# Designing a minibinder against a phage tail collar domain

The target is the Phage Tail Collar Domain from Azospirillaceae.

Target sequence: MSDSFIGETRYIAGTVIPEGWLKCDGAILPVKKYEALFMVIGWKYGGTPGSGENTTFALPNLMQTPEARSGMTPIIAYRGMFPQQR

Starting binder sequence: MSEEEEEVEEFQVLLLDNMEESLAYFERYPVTDEEGKRVYEEVKRYVAFLRKKISPERRAAILAELRTISPEKFQKIQEAYKRKYYNQ

The two are predicted to dock like this:
Amino acid sequence: MSDSFIGETRYIAGTVIPEGWLKCDGAILPVKKYEALFMVIGWKYGGTPGSGENTTFALPNLMQTPEARSGMTPIIAYRGMFPQQR
Amino acid sequence: MSEEEEEVEEFQVLLLDNMEESLAYFERYPVTDEEGKRVYEEVKRYVAFLRKKISPERRAAILAELRTISPEKFQKIQEAYKRKYYNQ
């Protein structure tokens, strides 16, 4: 996956998650481990806003979309280019 | 404004909303990771840019429209954004 931006979602045909991506299964993640991703998606999909220094955030859960139900794997980039400034 | 230009703006409003929230958090609890520090500076610049580009009234109207955005609509506006800035 080369031309991606942090927080971009895609569907892939395989089950092997590429380096720099996470599965969009609604997982709750520590902000401290995924600071760049959290900056782009914030608490949009959940987590523990207001919990101070040890806050968490959630990934989107796209597992019930038509694409995922048909066998595609939804993924989100936690490394990559930053969205353009235009 | 064309449909694609509107979709790009919608995606930018979603980004702005998320980024303002996360910036406020990191101003209180500073980033600790080197990639995080780089992205934090980029996000600050992007938020400042988007605030100048998109009026508060327009932003509020778009957010009201997108409050319960479907996964299909989200993918559509993300793809418009990607076509404009990432050519994919």

All structures and shifts in binding described here are computed predictions, and none has been confirmed by measurement.

## Around target Met39

Binder Met19 rests on target Phe82, and binder Gln88 hydrogen-bonds to target Asp3 and Arg10. Does a variant with M19Y and Q88R retain less affinity than the starting design?

Yes, it is predicted to retain far less. Tyr19 reaches target Met39 and Val40 as well as Phe82, while Arg88 makes no lasting contact. Crowding by the ring or the lost hydrogen bonds could be responsible.

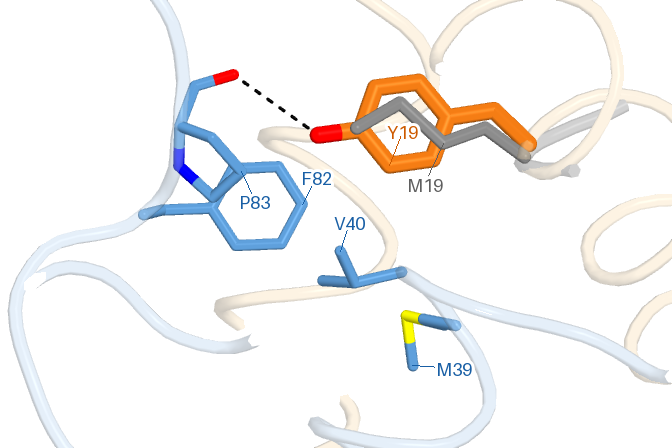
M19Y is shown with the old side chain gray, the new one orange, and target Met39, Val40, Phe82 and Pro83 blue. Dashes in these pictures mark polar contacts in a single prediction; a bond that most other predictions lack is treated as absent in the text.

Binder Phe26 lies against target Val31, Glu35, Phe38 and Met39, and binder Gln75 hydrogen-bonds to target Thr9. How do F26G and Q75L alter recognition?

Predicted recognition is essentially unchanged, and the starting design stays. Gly26 gives up the ring's contacts, while Leu75 sits against target Thr9 and Tyr11. The contacts do not explain why so much lost packing is tolerated.

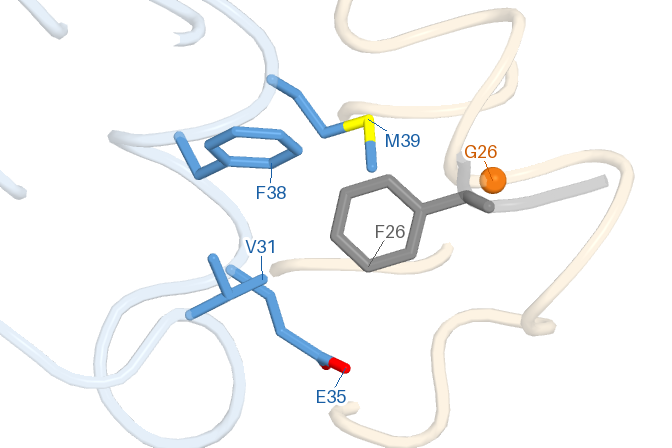
F26G is shown with target Val31, Glu35, Phe38 and Met39.

Binder Met19 touches target Phe82, and binder Val31, in a loop, touches target Glu35 and Met39. Does a variant with M19A and V31P bind less well?

Yes, it is predicted to bind less well. Ala19 only grazes target Met39, and Pro31 keeps Met39 but loses Glu35. Thinner packing is a plausible cause.

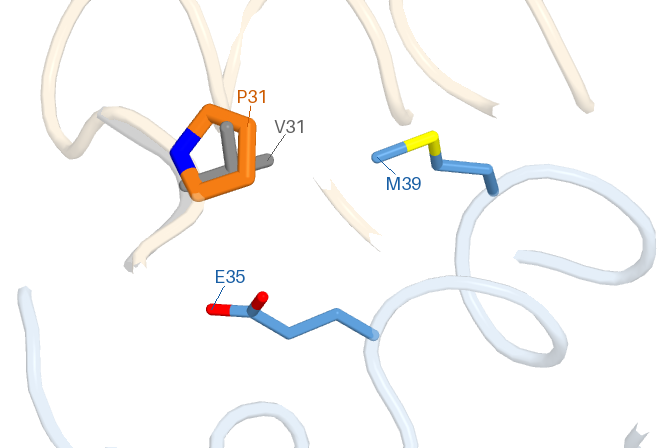
V31P is shown with target Glu35 and Met39.

## Around target Phe5 and Pro83

Binder Tyr29 contacts target Gly52 and Glu53, binder Arg38 brushes target Gly80, and binder Tyr86 spans target Phe5 and Met81 through Gln84. Do Y29V, R38Q and Y86L compromise recognition?

Yes, modelled recognition is compromised. Val29 meets target Ser51 and Glu53, Gln38 has no stable partner, and Leu86 keeps only target Phe5. Losing Tyr86's broad ring and its hydrogen bond to the target backbone may contribute.

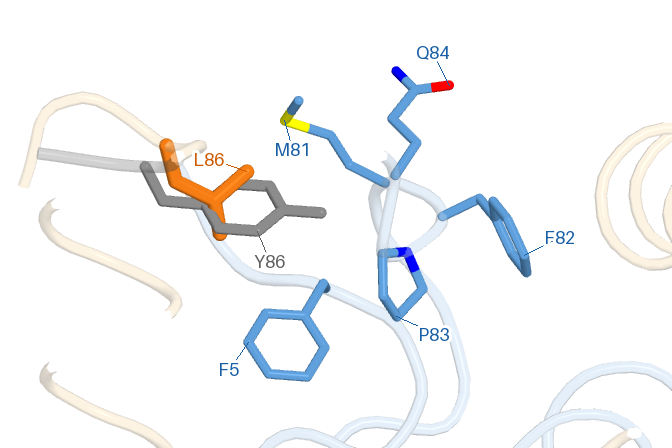
Y86L is shown with target Phe5 and Met81 through Gln84.

Binder Leu14 skims target Lys44, while binder Tyr81 covers target Phe5 and Pro83 and hydrogen-bonds to the Gln84 backbone. Should L14V with Y81H be considered a gain-of-binding variant?

No, it is predicted to lose binding. Val14 settles against target Lys44, but His81 hardly reaches even target Pro83. The smaller, more polar ring probably fills this spot poorly.

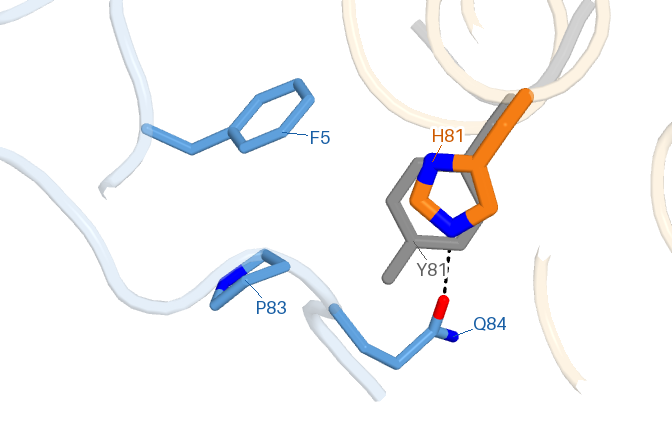
Y81H is shown with target Phe5, Pro83 and Gln84.

## The target's Glu35 to Ile41 helix and nearby loops

In the binder's first helix, Glu21 touches target Trp43, and Ser22 nestles against target Phe38 and Met39, hydrogen-bonding to the latter's backbone. Do E21Q and S22K leave binding better or worse?

Predicted binding is far worse. The binder cannot be placed reliably, so its new contacts are unknown. A long, charged lysine may not fit where serine sits.

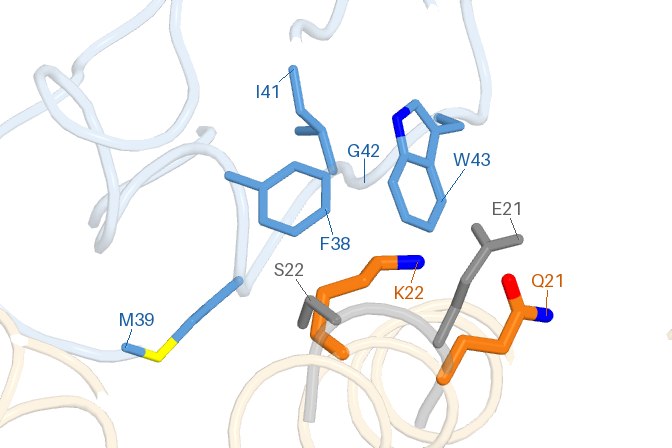
S22K and E21Q are shown with target Phe38, Met39 and Trp43.

Binder Tyr29 lies on target Gly52 and Glu53, while binder Gln75 and Tyr85 hydrogen-bond to target Thr9 and Arg86, respectively. Does a variant with Y29F, Q75N and Y85F retain less affinity?

No, its predicted affinity is about the same, and it is not adopted. Phe29 keeps the same partners, Asn75 disengages, and Phe85 shifts to target Gln84. The rings may matter more here than their hydroxyls.

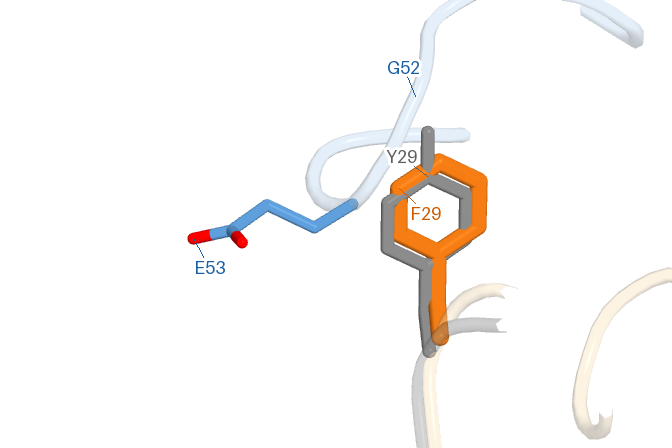
Y29F is shown with target Gly52 and Glu53.

Binder Ser22 abuts target Phe38 and Met39, binder Val39 touches target Ala36, Met39 and Phe82, and binder Tyr85 holds target Arg86. How do S22R, V39S and Y85N alter recognition?

Predicted recognition worsens greatly, and no trustworthy bound arrangement emerges. The parallel with S22K suggests that binder position 22 cannot house a long, positive side chain, though neither variant isolates it.

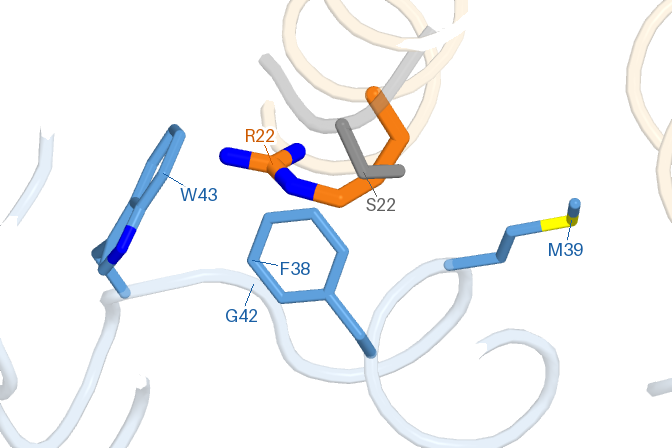
S22R is shown with target Phe38, Met39 and Trp43.

Binder Phe11 meets target Phe5, while binder Asn18 hydrogen-bonds to the target's Val40 backbone and touches its Ile41 and Lys44. Does a variant with F11I and N18S bind less well?

Yes, weaker binding is expected. Ile11 loses its partner, and Ser18 keeps the hydrogen bond but no longer reaches target Lys44. The smaller side chains probably bury less surface.

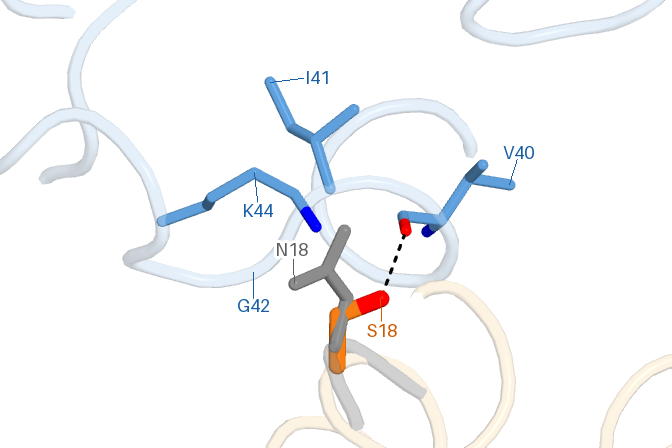
N18S is shown with target Val40, Ile41 and Lys44.

Binder Asp33 bonds through its backbone to target Glu35 despite their like charges, binder Lys53 has no regular partner, and binder Phe74 brushes target Thr9, Lys44 and Tyr45. Do D33T, K53N and F74L compromise recognition?

No, computed recognition is largely unaffected, and the starting design remains the best design so far. Thr33 hydrogen-bonds to target Glu35, Asn53 stays unengaged, and Leu74 grazes target Tyr45. Any relief of repulsion may be small or offset by the other changes.

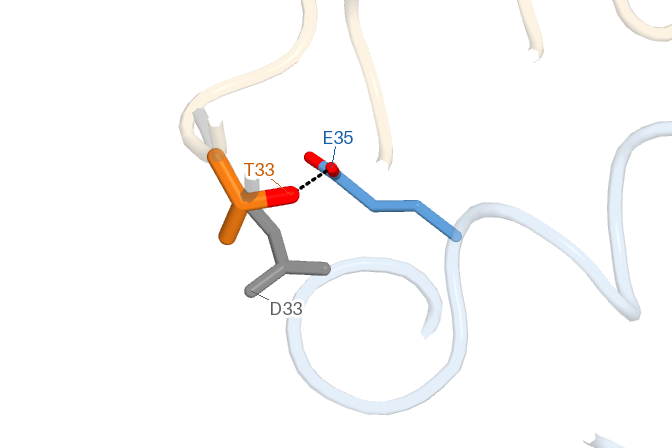
D33T is shown with target Glu35.

## Target Met39, Phe82 and their neighbours

In the binder's second helix, Val39 touches target Ala36, Met39 and Phe82, and Tyr46 lies along target Phe82 through Gln85. Should V39A with Y46D be considered a gain-of-binding variant?

Yes, it gains predicted binding and becomes the best design so far. Ala39 keeps valine's partners, while Asp46 touches target Gln85 and can form a salt bridge with target Arg86. Binder Gln12, Leu50 and Tyr85 also pick up contacts with target Gln85. The target's tail may settle better beside a small acidic residue, although neither change is tested alone.

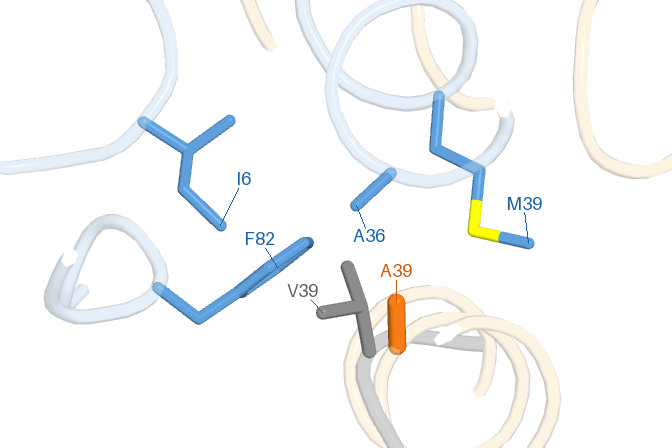
V39A is shown with target Ala36, Met39 and Phe82.

In this design, binder Glu21 touches target Trp43, binder Ser22 touches target Phe38 and Met39, and binder Asp33 sits near the like charge of target Glu35. Do E21Q, S22A and D33S leave binding better or worse?

Predicted binding is better, and all three changes are carried forward. Gln21 adds a hydrogen bond to the target's Trp43 backbone, Ala22 preserves the packing, and Ser33 hydrogen-bonds to target Glu35. Trading negative charges for neutral hydrogen bonding probably helps. E21Q's presence here also points to lysine as the trouble in its earlier pairing with S22K.

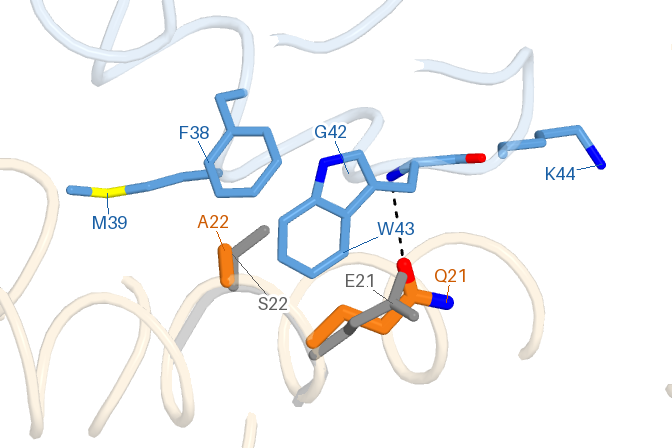
S22A and E21Q are shown with target Phe38, Met39 and Trp43.

## The target's C-terminal tail

In the binder's fourth helix, Tyr81 contacts target Phe5 and Gln84, and Tyr85 lies along target Gln84 through Arg86. Does a variant with Y81W and Y85V retain less affinity than the best design so far?

Yes, it retains less predicted affinity. Trp81 engages target Phe5, Pro83 and Gln85, but Val85 loses touch, and binder Tyr86 lets go of target Met81 and Gln84. Those losses seem to outweigh whatever tryptophan adds.

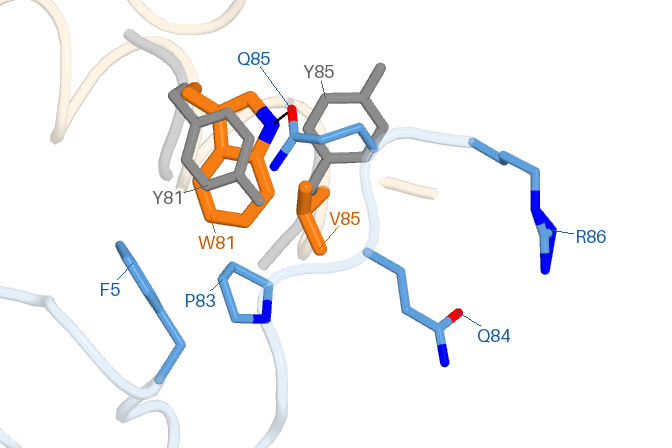
Y81W and Y85V are shown with target Phe5 and Pro83 through Arg86.

Binder Tyr85 covers target Gln84 through Arg86, and binder Tyr86 contacts target Phe5, Met81 and Gln84. How do Y85V and Y86E alter recognition?

Modelled recognition worsens sharply. Neither new residue holds on to the target. The drop exceeds that of the previous variant, which shares Y85V, suggesting that glutamate is a poor substitute for a ring on this partly nonpolar patch.

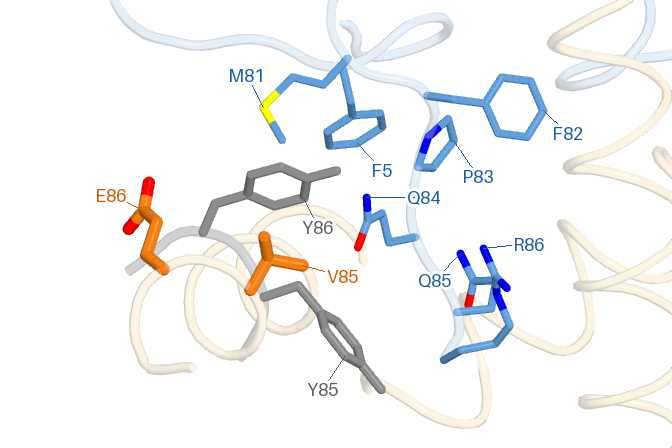
Y86E and Y85V are shown with target Phe5 and Met81 through Arg86.

Binder Met19 rests on target Phe82, and binder Tyr85 lines the tail, hydrogen-bonding to the target's Gln85 backbone. Does a variant with M19I and Y85F bind less well?

Yes, its computed binding is weaker. Ile19 merely skims target Met39, Phe85 keeps the packing without the hydrogen bond, and binder Gln21 leaves target Trp43. Y85F was tolerated earlier, which casts suspicion on M19I, though the tail contacts differed then.

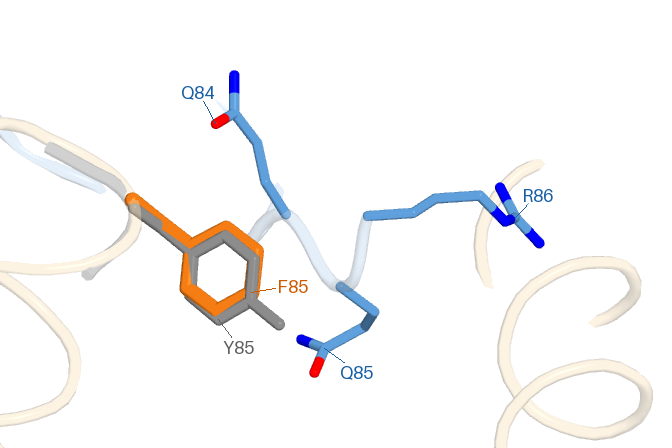
Y85F is shown with target Gln84, Gln85 and Arg86.

## Along the binder's first and second helices

Binder Asn18 hydrogen-bonds to the target's Val40 backbone, and binder Phe26 covers target Val31, Glu35, Phe38 and Met39. Do N18R and F26M compromise recognition?

Yes, predicted recognition suffers. Arg18 bonds to target Tyr45 instead, and Met26 misses target Val31. Since an earlier variant tolerates even glycine at position 26, the arginine is the likelier cause.

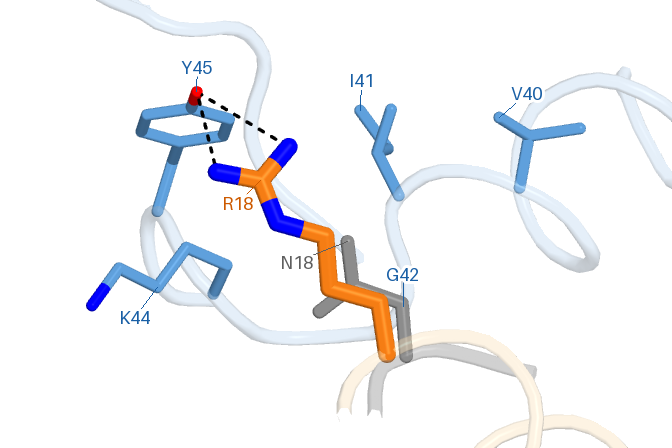
N18R is shown with target Val40, Ile41, Lys44 and Tyr45.

Binder Leu23 makes no lasting contact, binder Asp46 pairs with target Arg86, and binder Tyr85 lines target Gln84 through Arg86. Should L23I, D46Q and Y85V together be considered a gain-of-binding variant?

No, it is expected to lose binding. Ile23 remains unengaged, Gln46 exchanges the salt bridge for hydrogen bonds to target Pro83 and Gln85, and Val85 keeps only target Gln84. The missing charge, the missing ring or both may be responsible.

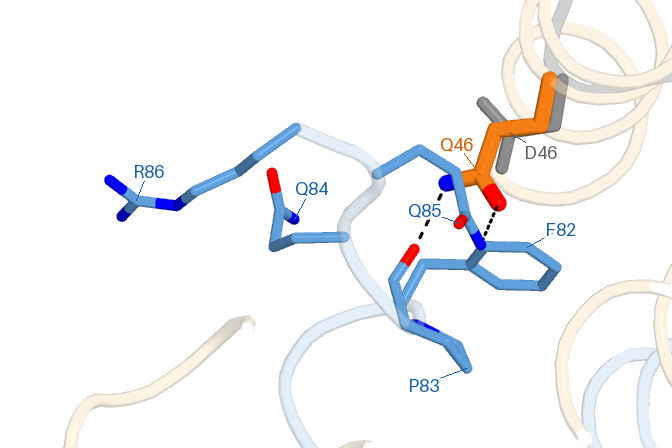
D46Q is shown with target Phe82 through Arg86.

Binder Tyr25 sits against target Val31, Phe38, Trp43 and Thr55 and bonds to the target backbone at Gly52 and Glu53. Binder Gly36 grazes target Glu35 and Met39, and binder Lys82 contacts target Phe5 and Glu8. Do Y25N, G36W and K82R leave binding better or worse?

Binding is predicted to be much worse. Asn25 retains only target Phe38 and Trp43. Trp36 presses on target Glu35 and Ala36, while binder Ser33 loses its bonds there. Arg82 keeps the salt bridge to target Glu8 but leaves Phe5. Both the lost tyrosine and the intruding tryptophan are plausible causes.

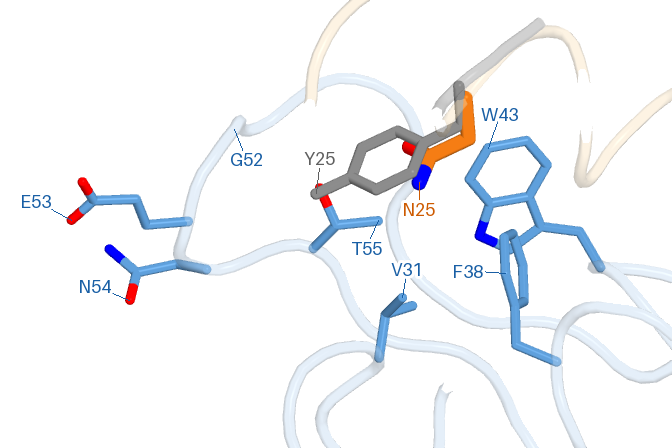
Y25N is shown with target Phe38, Trp43, Gly52 and Glu53.

## The whole interface

The best design overall carries E21Q, S22A, D33S, V39A and Y46D. It is predicted to bind far better than the starting design, with a confidently modelled interface.

Final binder sequence: MSEEEEEVEEFQVLLLDNMEQALAYFERYPVTSEEGKRAYEEVKRDVAFLRKKISPERRAAILAELRTISPEKFQKIQEAYKRKYYNQ

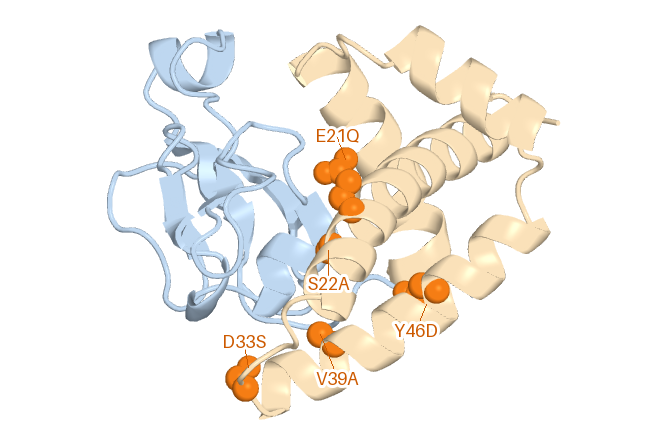
The final complex shows the target in pale blue and the binder in pale orange, with side chains that differ from the start as orange spheres.

Because every variant combines changes, preferences at single positions are inferences. The predictions favor binder tyrosines at 25, against target Phe38, Trp43 and the Gly52 loop, and at 81, 85 and 86, across target Phe5 and the tail. They also favor keeping binder Asn18 for its backbone hydrogen bond and Met19 for packing, with small alanines at 22 and 39 against target Met39. Neutral, polar binder residues at 21 and 33 suit target Trp43 and Glu35, and an aspartate at 46 complements target Arg86.

In the binder, the predictions argue against long positive side chains at 22, bulky rings at 19 or 36, and smaller replacements for the tyrosines at 25, 81, 85 and 86.